# Designing a nanobody against a bacterial S4 domain protein

The target is a bacterial RNA-binding S4 domain-containing protein.

Target sequence: MKVTGSERCGLRLDLFLKRCGILKRRTWAQEACERGMVFVDGRKAKPSMLVRPGQRVLLDLVDRTIEVEVLGVPPKAPARGEREKYYRILSERTKVLPL

Starting nanobody, numbered sequentially along the chain: QVQLVETGGGLVQPGGSLRLSCTASGYTFNVPFMNWVRQAPGKGLEWLSGIIVISGTAYYVDSVKGRFTISRDNAKNTLYLQMNSLQPDDTAVYFCARGPGVGEPDEYDYWGQGTQVTVSS

The two are predicted to dock like this:
């Protein structure tokens, strides 16, 4: 019995963010999670949390807020043109503080 | 400084509807999450719903799904809670709150004064 991996396997949040190019370095993903800047389905998430298709990841970074829906988990670093098959951007906004 | 002001509470008959509003002043809606929380007489805080402000993605506690709808108007710095099919056990003070996520009211850092909702015949 074969089970294809993408629908039933999770990937560590930090690796997902790195492989998809949402953050350029895994250590930046780890730091963002540890600083409470990354949320999965509205809840703060550790870098080791497994993410799966259908979940929503929000990054509340210093300079911007970005929310993505996970469409799949890449089993290895995808080619640059194929990264977007693994997530969809739901929103992105540069942060501007009034006053 | 941020101030949150809830309005729209009142007395309503069972089965009725109310729309609560929460207006932020002194600051634009540039936070990632806003939430509605209630406190019934003699009870603790109960998280009801939260929204990601920029996308409108909404979350609900199971007991209010299908009856309550959270929304926002970013141009007016206003958060809404449409409450339908209200029952006596929805009687509570309703608060809007800002915090670092949904579902964890102990972590929220700014709260409104609350607005009373009373469901009674």

All structures and binding changes here are computed by a model, not measured.

## 1. V102->A

Q: The binder's V102, in CDR3, rests against target G42, shares a backbone-to-backbone hydrogen bond with it, and makes a backbone hydrogen bond to target R43. What does V102->A do?

A: The mutant ranks worse than the starting design, and the model cannot place it reliably. Alanine can make the same backbone bonds, so valine's larger, branched side chain probably helps with packing or loop shape.

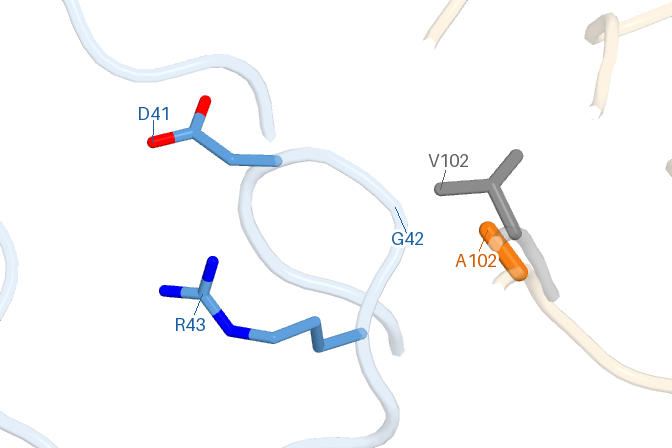
V102->A near target D41, G42 and R43, with the old side chain gray, the new one orange and target residues blue. Only one of the repeated predictions is pictured each time, with dashes for its possible hydrogen bonds; some don't hold up in repeat predictions, and the text doesn't count them.

## 2. I52->P and G101->L

Q: Binder I52, in CDR2, leans on target L58, while binder G101, in CDR3, only grazes target F39 and G42. How do I52->P and G101->L fare together?

A: The pair is predicted to bind far worse, with no dependable pose. Proline may distort CDR2, or leucine may crowd CDR3, but this mutant cannot separate the two.

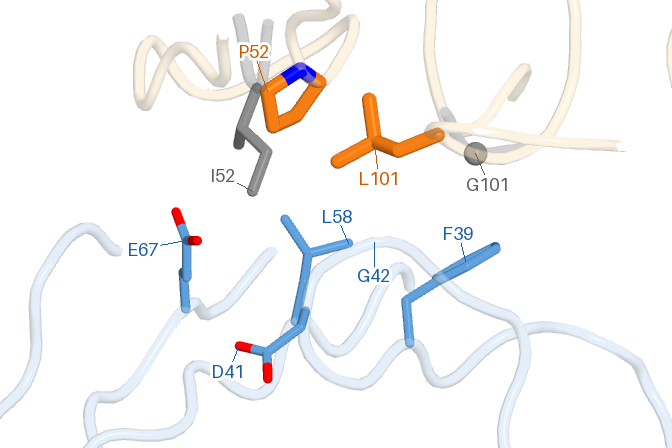
I52->P and G101->L, with target F39, G42, L58 and E67.

## 3. F33->L

Q: In CDR1, binder F33 nestles against target F39, G42 and L58. What happens with F33->L?

A: It underperforms in silico, and its placement is uncertain. Leucine is still hydrophobic, so this patch seems to prefer the size and flat face of an aromatic ring.

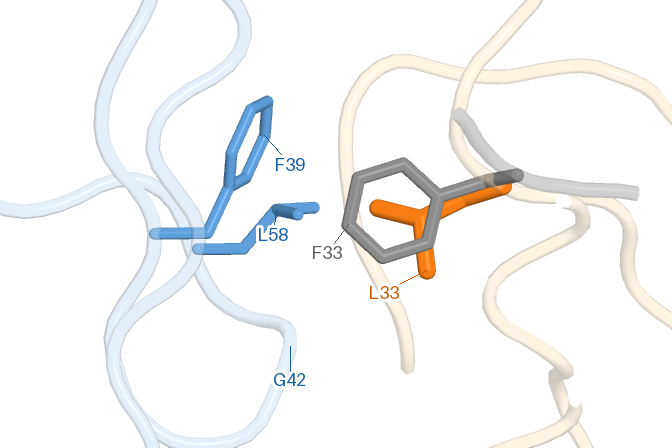
F33->L beside target F39, G42 and L58.

## 4. G101->V

Q: Binder G101 makes only glancing contact with target F39 and G42. What does G101->V do on its own?

A: The mutant ranks far worse and has no trustworthy pose. There may be no room for a side chain here, or the loop may need backbone angles that only glycine adopts easily.

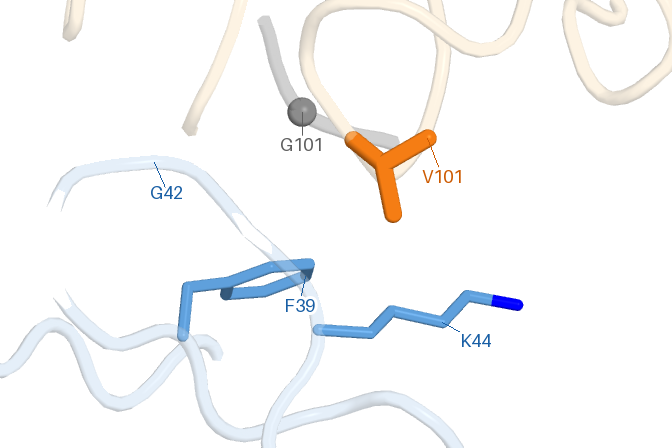
G101->V near target F39, G42 and K44.

## 5. T28->I

Q: The binder's T28, in CDR1, has no consistent contact with the target. How does T28->I compare?

A: It ranks about the same, so the starting design remains the running best. Isoleucine finds no steady partner either, which likely explains why the change in polarity matters so little.

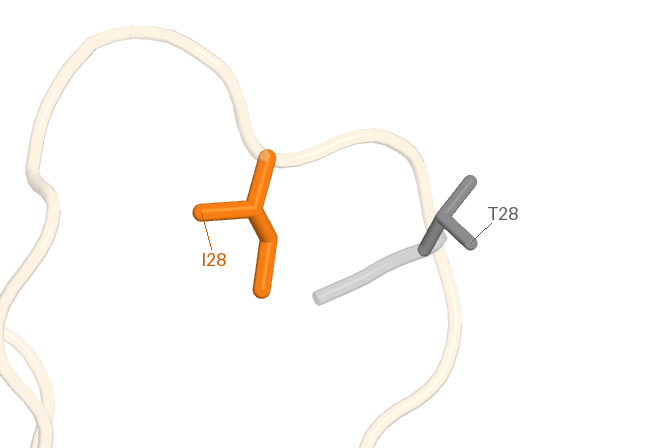
T28->I, with the old binder laid onto the new pose and no target residue close enough to draw.

## 6. G103->P and Y108->F

Q: In the binder's CDR3, G103 brushes target R43, and Y108 has no lasting target contact. What comes of G103->P with Y108->F?

A: Predicted binding is far worse, and no clear pose emerges. Proline's rigid backbone is a plausible cause, though the loss of tyrosine's hydroxyl cannot be ruled out.

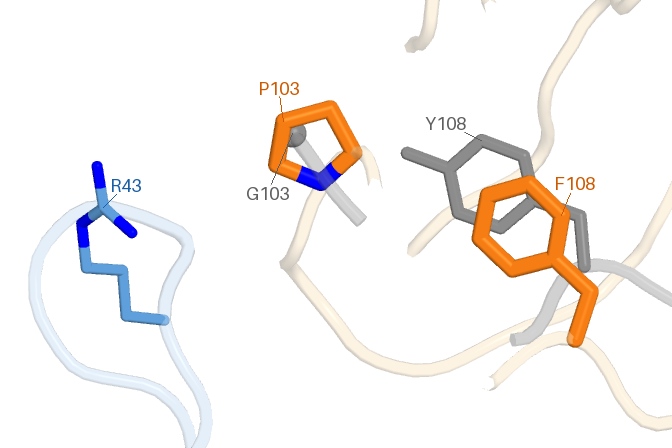
G103->P and Y108->F, with target R43.

## 7. I54->T and S55->K

Q: In CDR2, binder I54 lies against target T65, S91 and R93, and binder S55 hydrogen-bonds to target E67. How does the design respond to I54->T with S55->K?

A: It underperforms by a wide margin in silico and cannot be placed with confidence. Lysine complements the charge of target E67, but may be too long for serine's spot. Neither replacement is tested alone here.

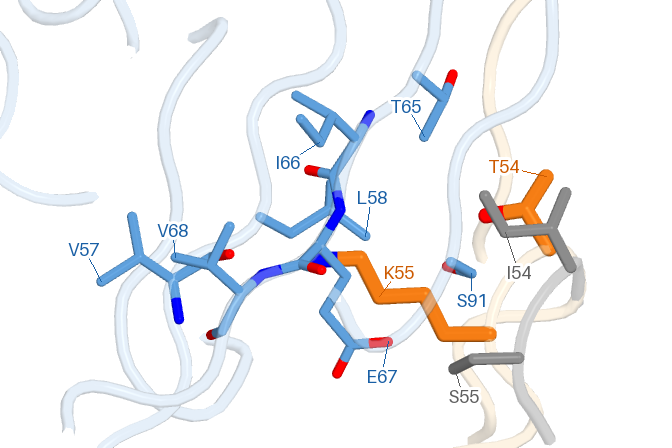
I54->T and S55->K laid onto the earlier design's pose, near target L58, T65, E67 and S91.

## 8. S55->L and E104->W

Q: Binder S55 hydrogen-bonds to target E67, and binder E104, in CDR3, forms a salt bridge with target R43. What about S55->L with E104->W?

A: This mutant ranks far worse, with an unresolved binding geometry. Leucine's side chain cannot hydrogen-bond and tryptophan cannot form a salt bridge. Either loss, or the added bulk, could be responsible.

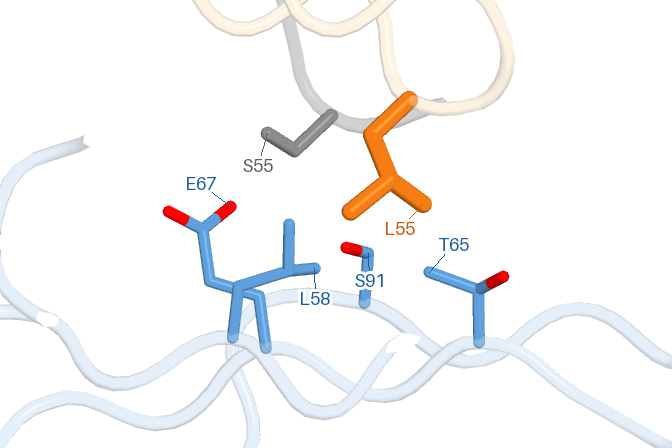
S55->L among target L58, T65, E67 and S91.

## 9. I54->T and E107->D

Q: Binder I54 contacts target T65, S91 and R93, while binder E107, in CDR3, makes a salt bridge with target K44. What follows from I54->T with E107->D?

A: The mutant is predicted to bind better and becomes the running best, carrying both replacements forward. T54 hydrogen-bonds to target S91, while the shorter D107 hardly reaches target K44. The new bond may help, but neither replacement can take sole credit. Since threonine is acceptable here, S55->K looks the likelier problem in mutant 7.

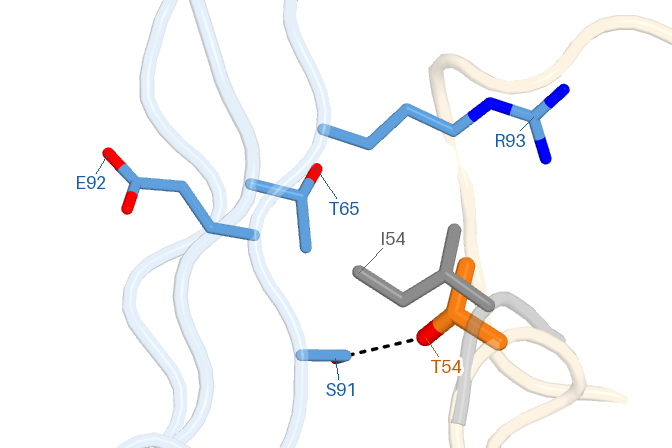
I54->T beside target T65, S91, E92 and R93.

## 10. F29->W and P32->N

Q: In the running best's CDR1, F29 has no steady target contact, and P32 sits against target L58 and D60. What do F29->W and P32->N do?

A: Together they rank far worse, leaving the pose in doubt. Asparagine may give up proline's nonpolar contact and rigidity, or tryptophan may disturb the loop's own packing.

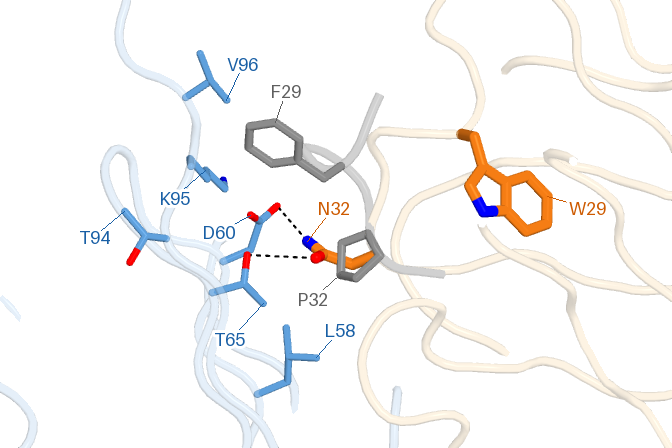
F29->W and P32->N, with target residues including L58, D60, T65 and K95.

## 11. E104->P

Q: The binder's E104 pairs its negative charge with target R43. What is the effect of E104->P?

A: The design underperforms heavily in silico, and no reliable complex is predicted. Proline removes the charge, but it also restricts the CDR3 backbone, so the salt bridge need not be the explanation.

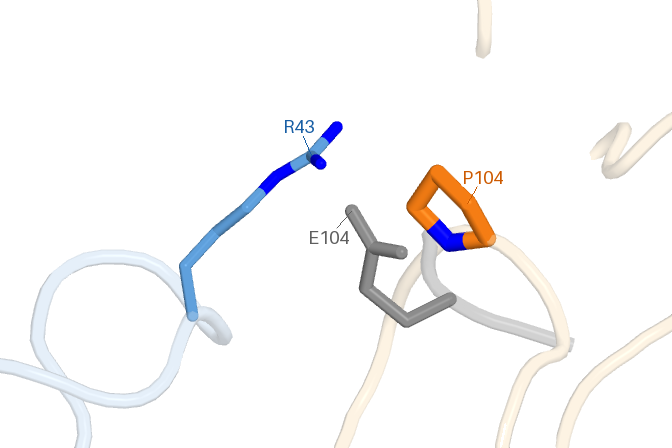
E104->P laid onto the earlier design's pose, next to target R43.

## 12. I52->V

Q: Binder I52 now touches both L58 and E67 of the target. How does I52->V, one carbon smaller, perform?

A: It outperforms the running best in silico and is carried forward. V52 keeps both contacts, while binder E104 loses its salt bridge to target R43, which suggests that bridge is dispensable. The contacts do not explain the gain, though valine may simply fit more comfortably.

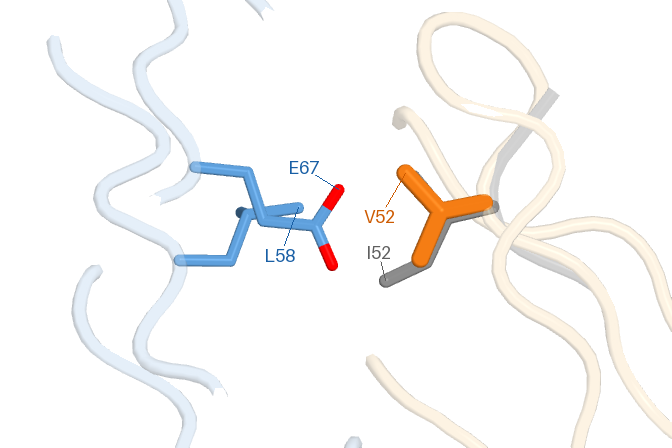
I52->V against target L58 and E67.

## 13. G101->S

Q: Binder G101 still just skims target F39 and G42. What happens with a small polar replacement, G101->S?

A: The mutant is predicted to bind far worse. S101 only grazes target G42. Elsewhere, binder T54 loses its hydrogen bond to target S91 and its packing against target R93, and binder Y59 loses its packing against target G42. These distant losses suggest that the whole binder shifts.

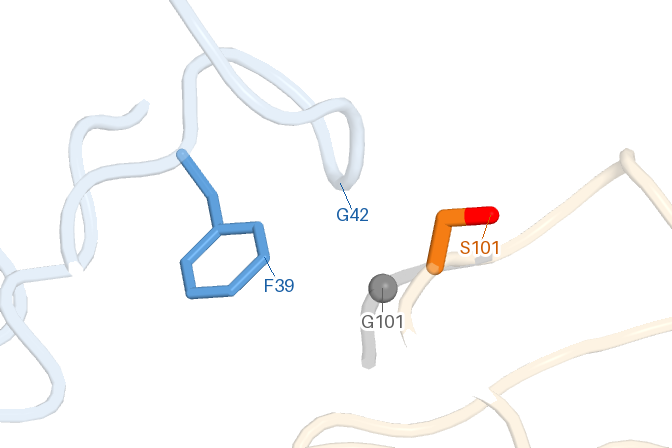
G101->S beside target F39 and G42.

## 14. G101->A

Q: G101->A adds just a methyl group where the binder brushes target F39 and G42. How does it rank?

A: It ranks far worse. A101 lightly touches target G42 and K44, and neighboring binder P100 no longer rests on target F39. With valine, serine and alanine all costly, this position probably needs glycine's tiny size or backbone freedom.

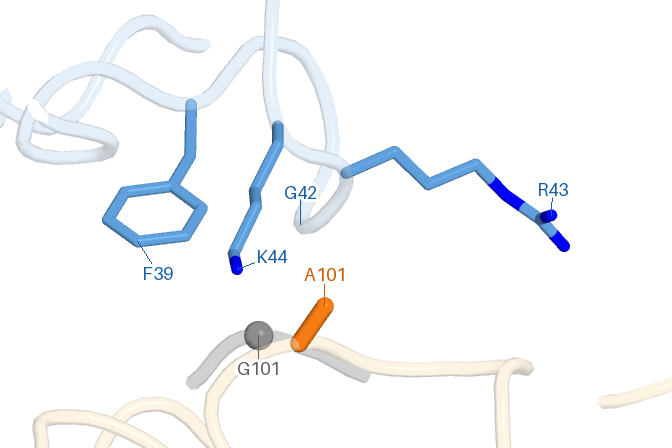
G101->A among target F39, G42, R43 and K44.

## 15. S55->I

Q: Binder S55 retains its hydrogen bond to target E67. What does S55->I bring?

A: This mutant is expected to bind far worse, and its pose is uncertain. Isoleucine would put nonpolar bulk beside a charged group. A preference for a small hydrogen-bond donor would also fit the lysine and leucine mutants.

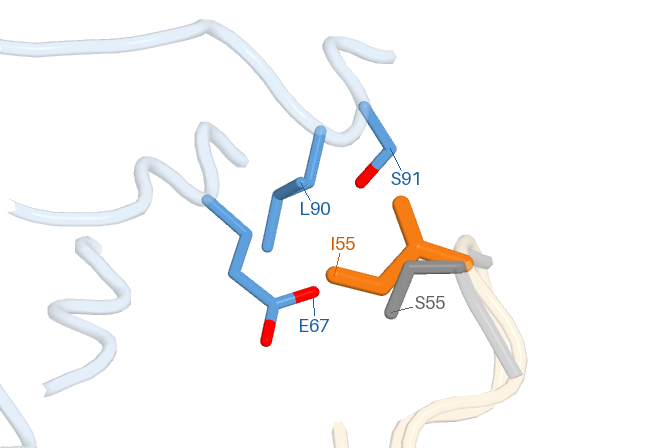
S55->I laid onto the earlier design's pose, near target E67, L90 and S91.

## 16. T54->F

Q: Binder T54 hydrogen-bonds to target S91 and leans on target R93. How does T54->F fare?

A: It ranks better and becomes the running best. F54 gives up the hydrogen bond and lies against target T65 and R93. A broad ring plausibly suits threonine's methyl group and arginine's long, flat-ended side chain. The site seems to accept either polar or nonpolar contact, with the ring favored among the residues tried.

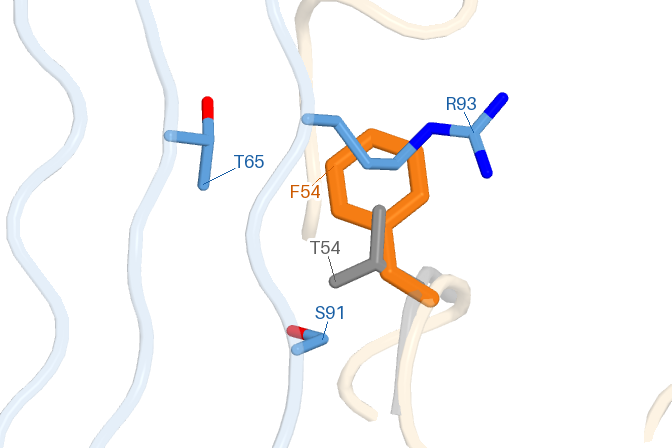
T54->F beside target T65, S91 and R93.

## 17. P32->S

Q: The binder's P32 presses against target L58 and D60. What results from P32->S?

A: The mutant underperforms sharply in silico, with no convincing pose. Proline probably supplies both a compact nonpolar surface and a fixed CDR1 shape, which would fit mutant 10 as well.

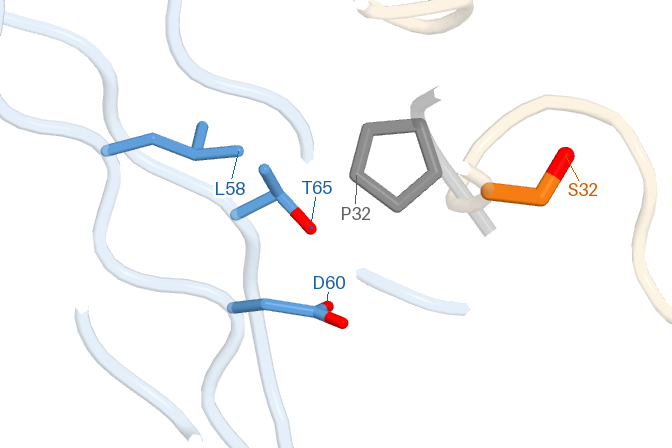
P32->S near target L58, D60 and T65.

## The final design and what the target wants

The overall best is mutant 16, which differs from the start by I52->V, I54->F and E107->D. It is predicted to bind far better than the starting design, and its interface is modelled with confidence.

Final sequence: QVQLVETGGGLVQPGGSLRLSCTASGYTFNVPFMNWVRQAPGKGLEWLSGIVVFSGTAYYVDSVKGRFTISRDNAKNTLYLQMNSLQPDDTAVYFCARGPGVGEPDDYDYWGQGTQVTVSS

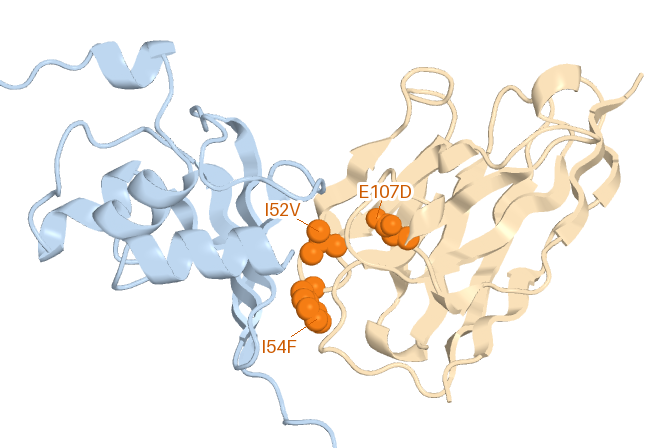
The final complex, with the target pale blue, the binder pale orange and side chains that differ from the start as orange spheres.

The predictions favor a binder that covers the target's hydrophobic strand residues F39 and L58. On the binder, that means proline at 32, an aromatic ring at 33 and a compact valine at 52, with P100 resting on target F39 and K44. Phenylalanine at binder position 54 extends the packing to target T65 and R93.

Target E67 appears to want small hydroxyl side chains, supplied by binder S55 and T57, the latter also bonding to target R56. At the target's loop, binder Y59 covers D41 and G42, while binder V102 pairs its backbone with target G42 and is preferred over alanine. Binder T57, Y59 and P100 are never replaced, so their roles rest on modelled contacts alone.

The predictions argue against adding a side chain at binder G101 or bulk at S55, replacing P32, or putting proline at 104 and perhaps 103. The starting salt bridges to target R43 and K44 are absent from the final interface, so close packing and loop shape appear to matter more than charge pairing.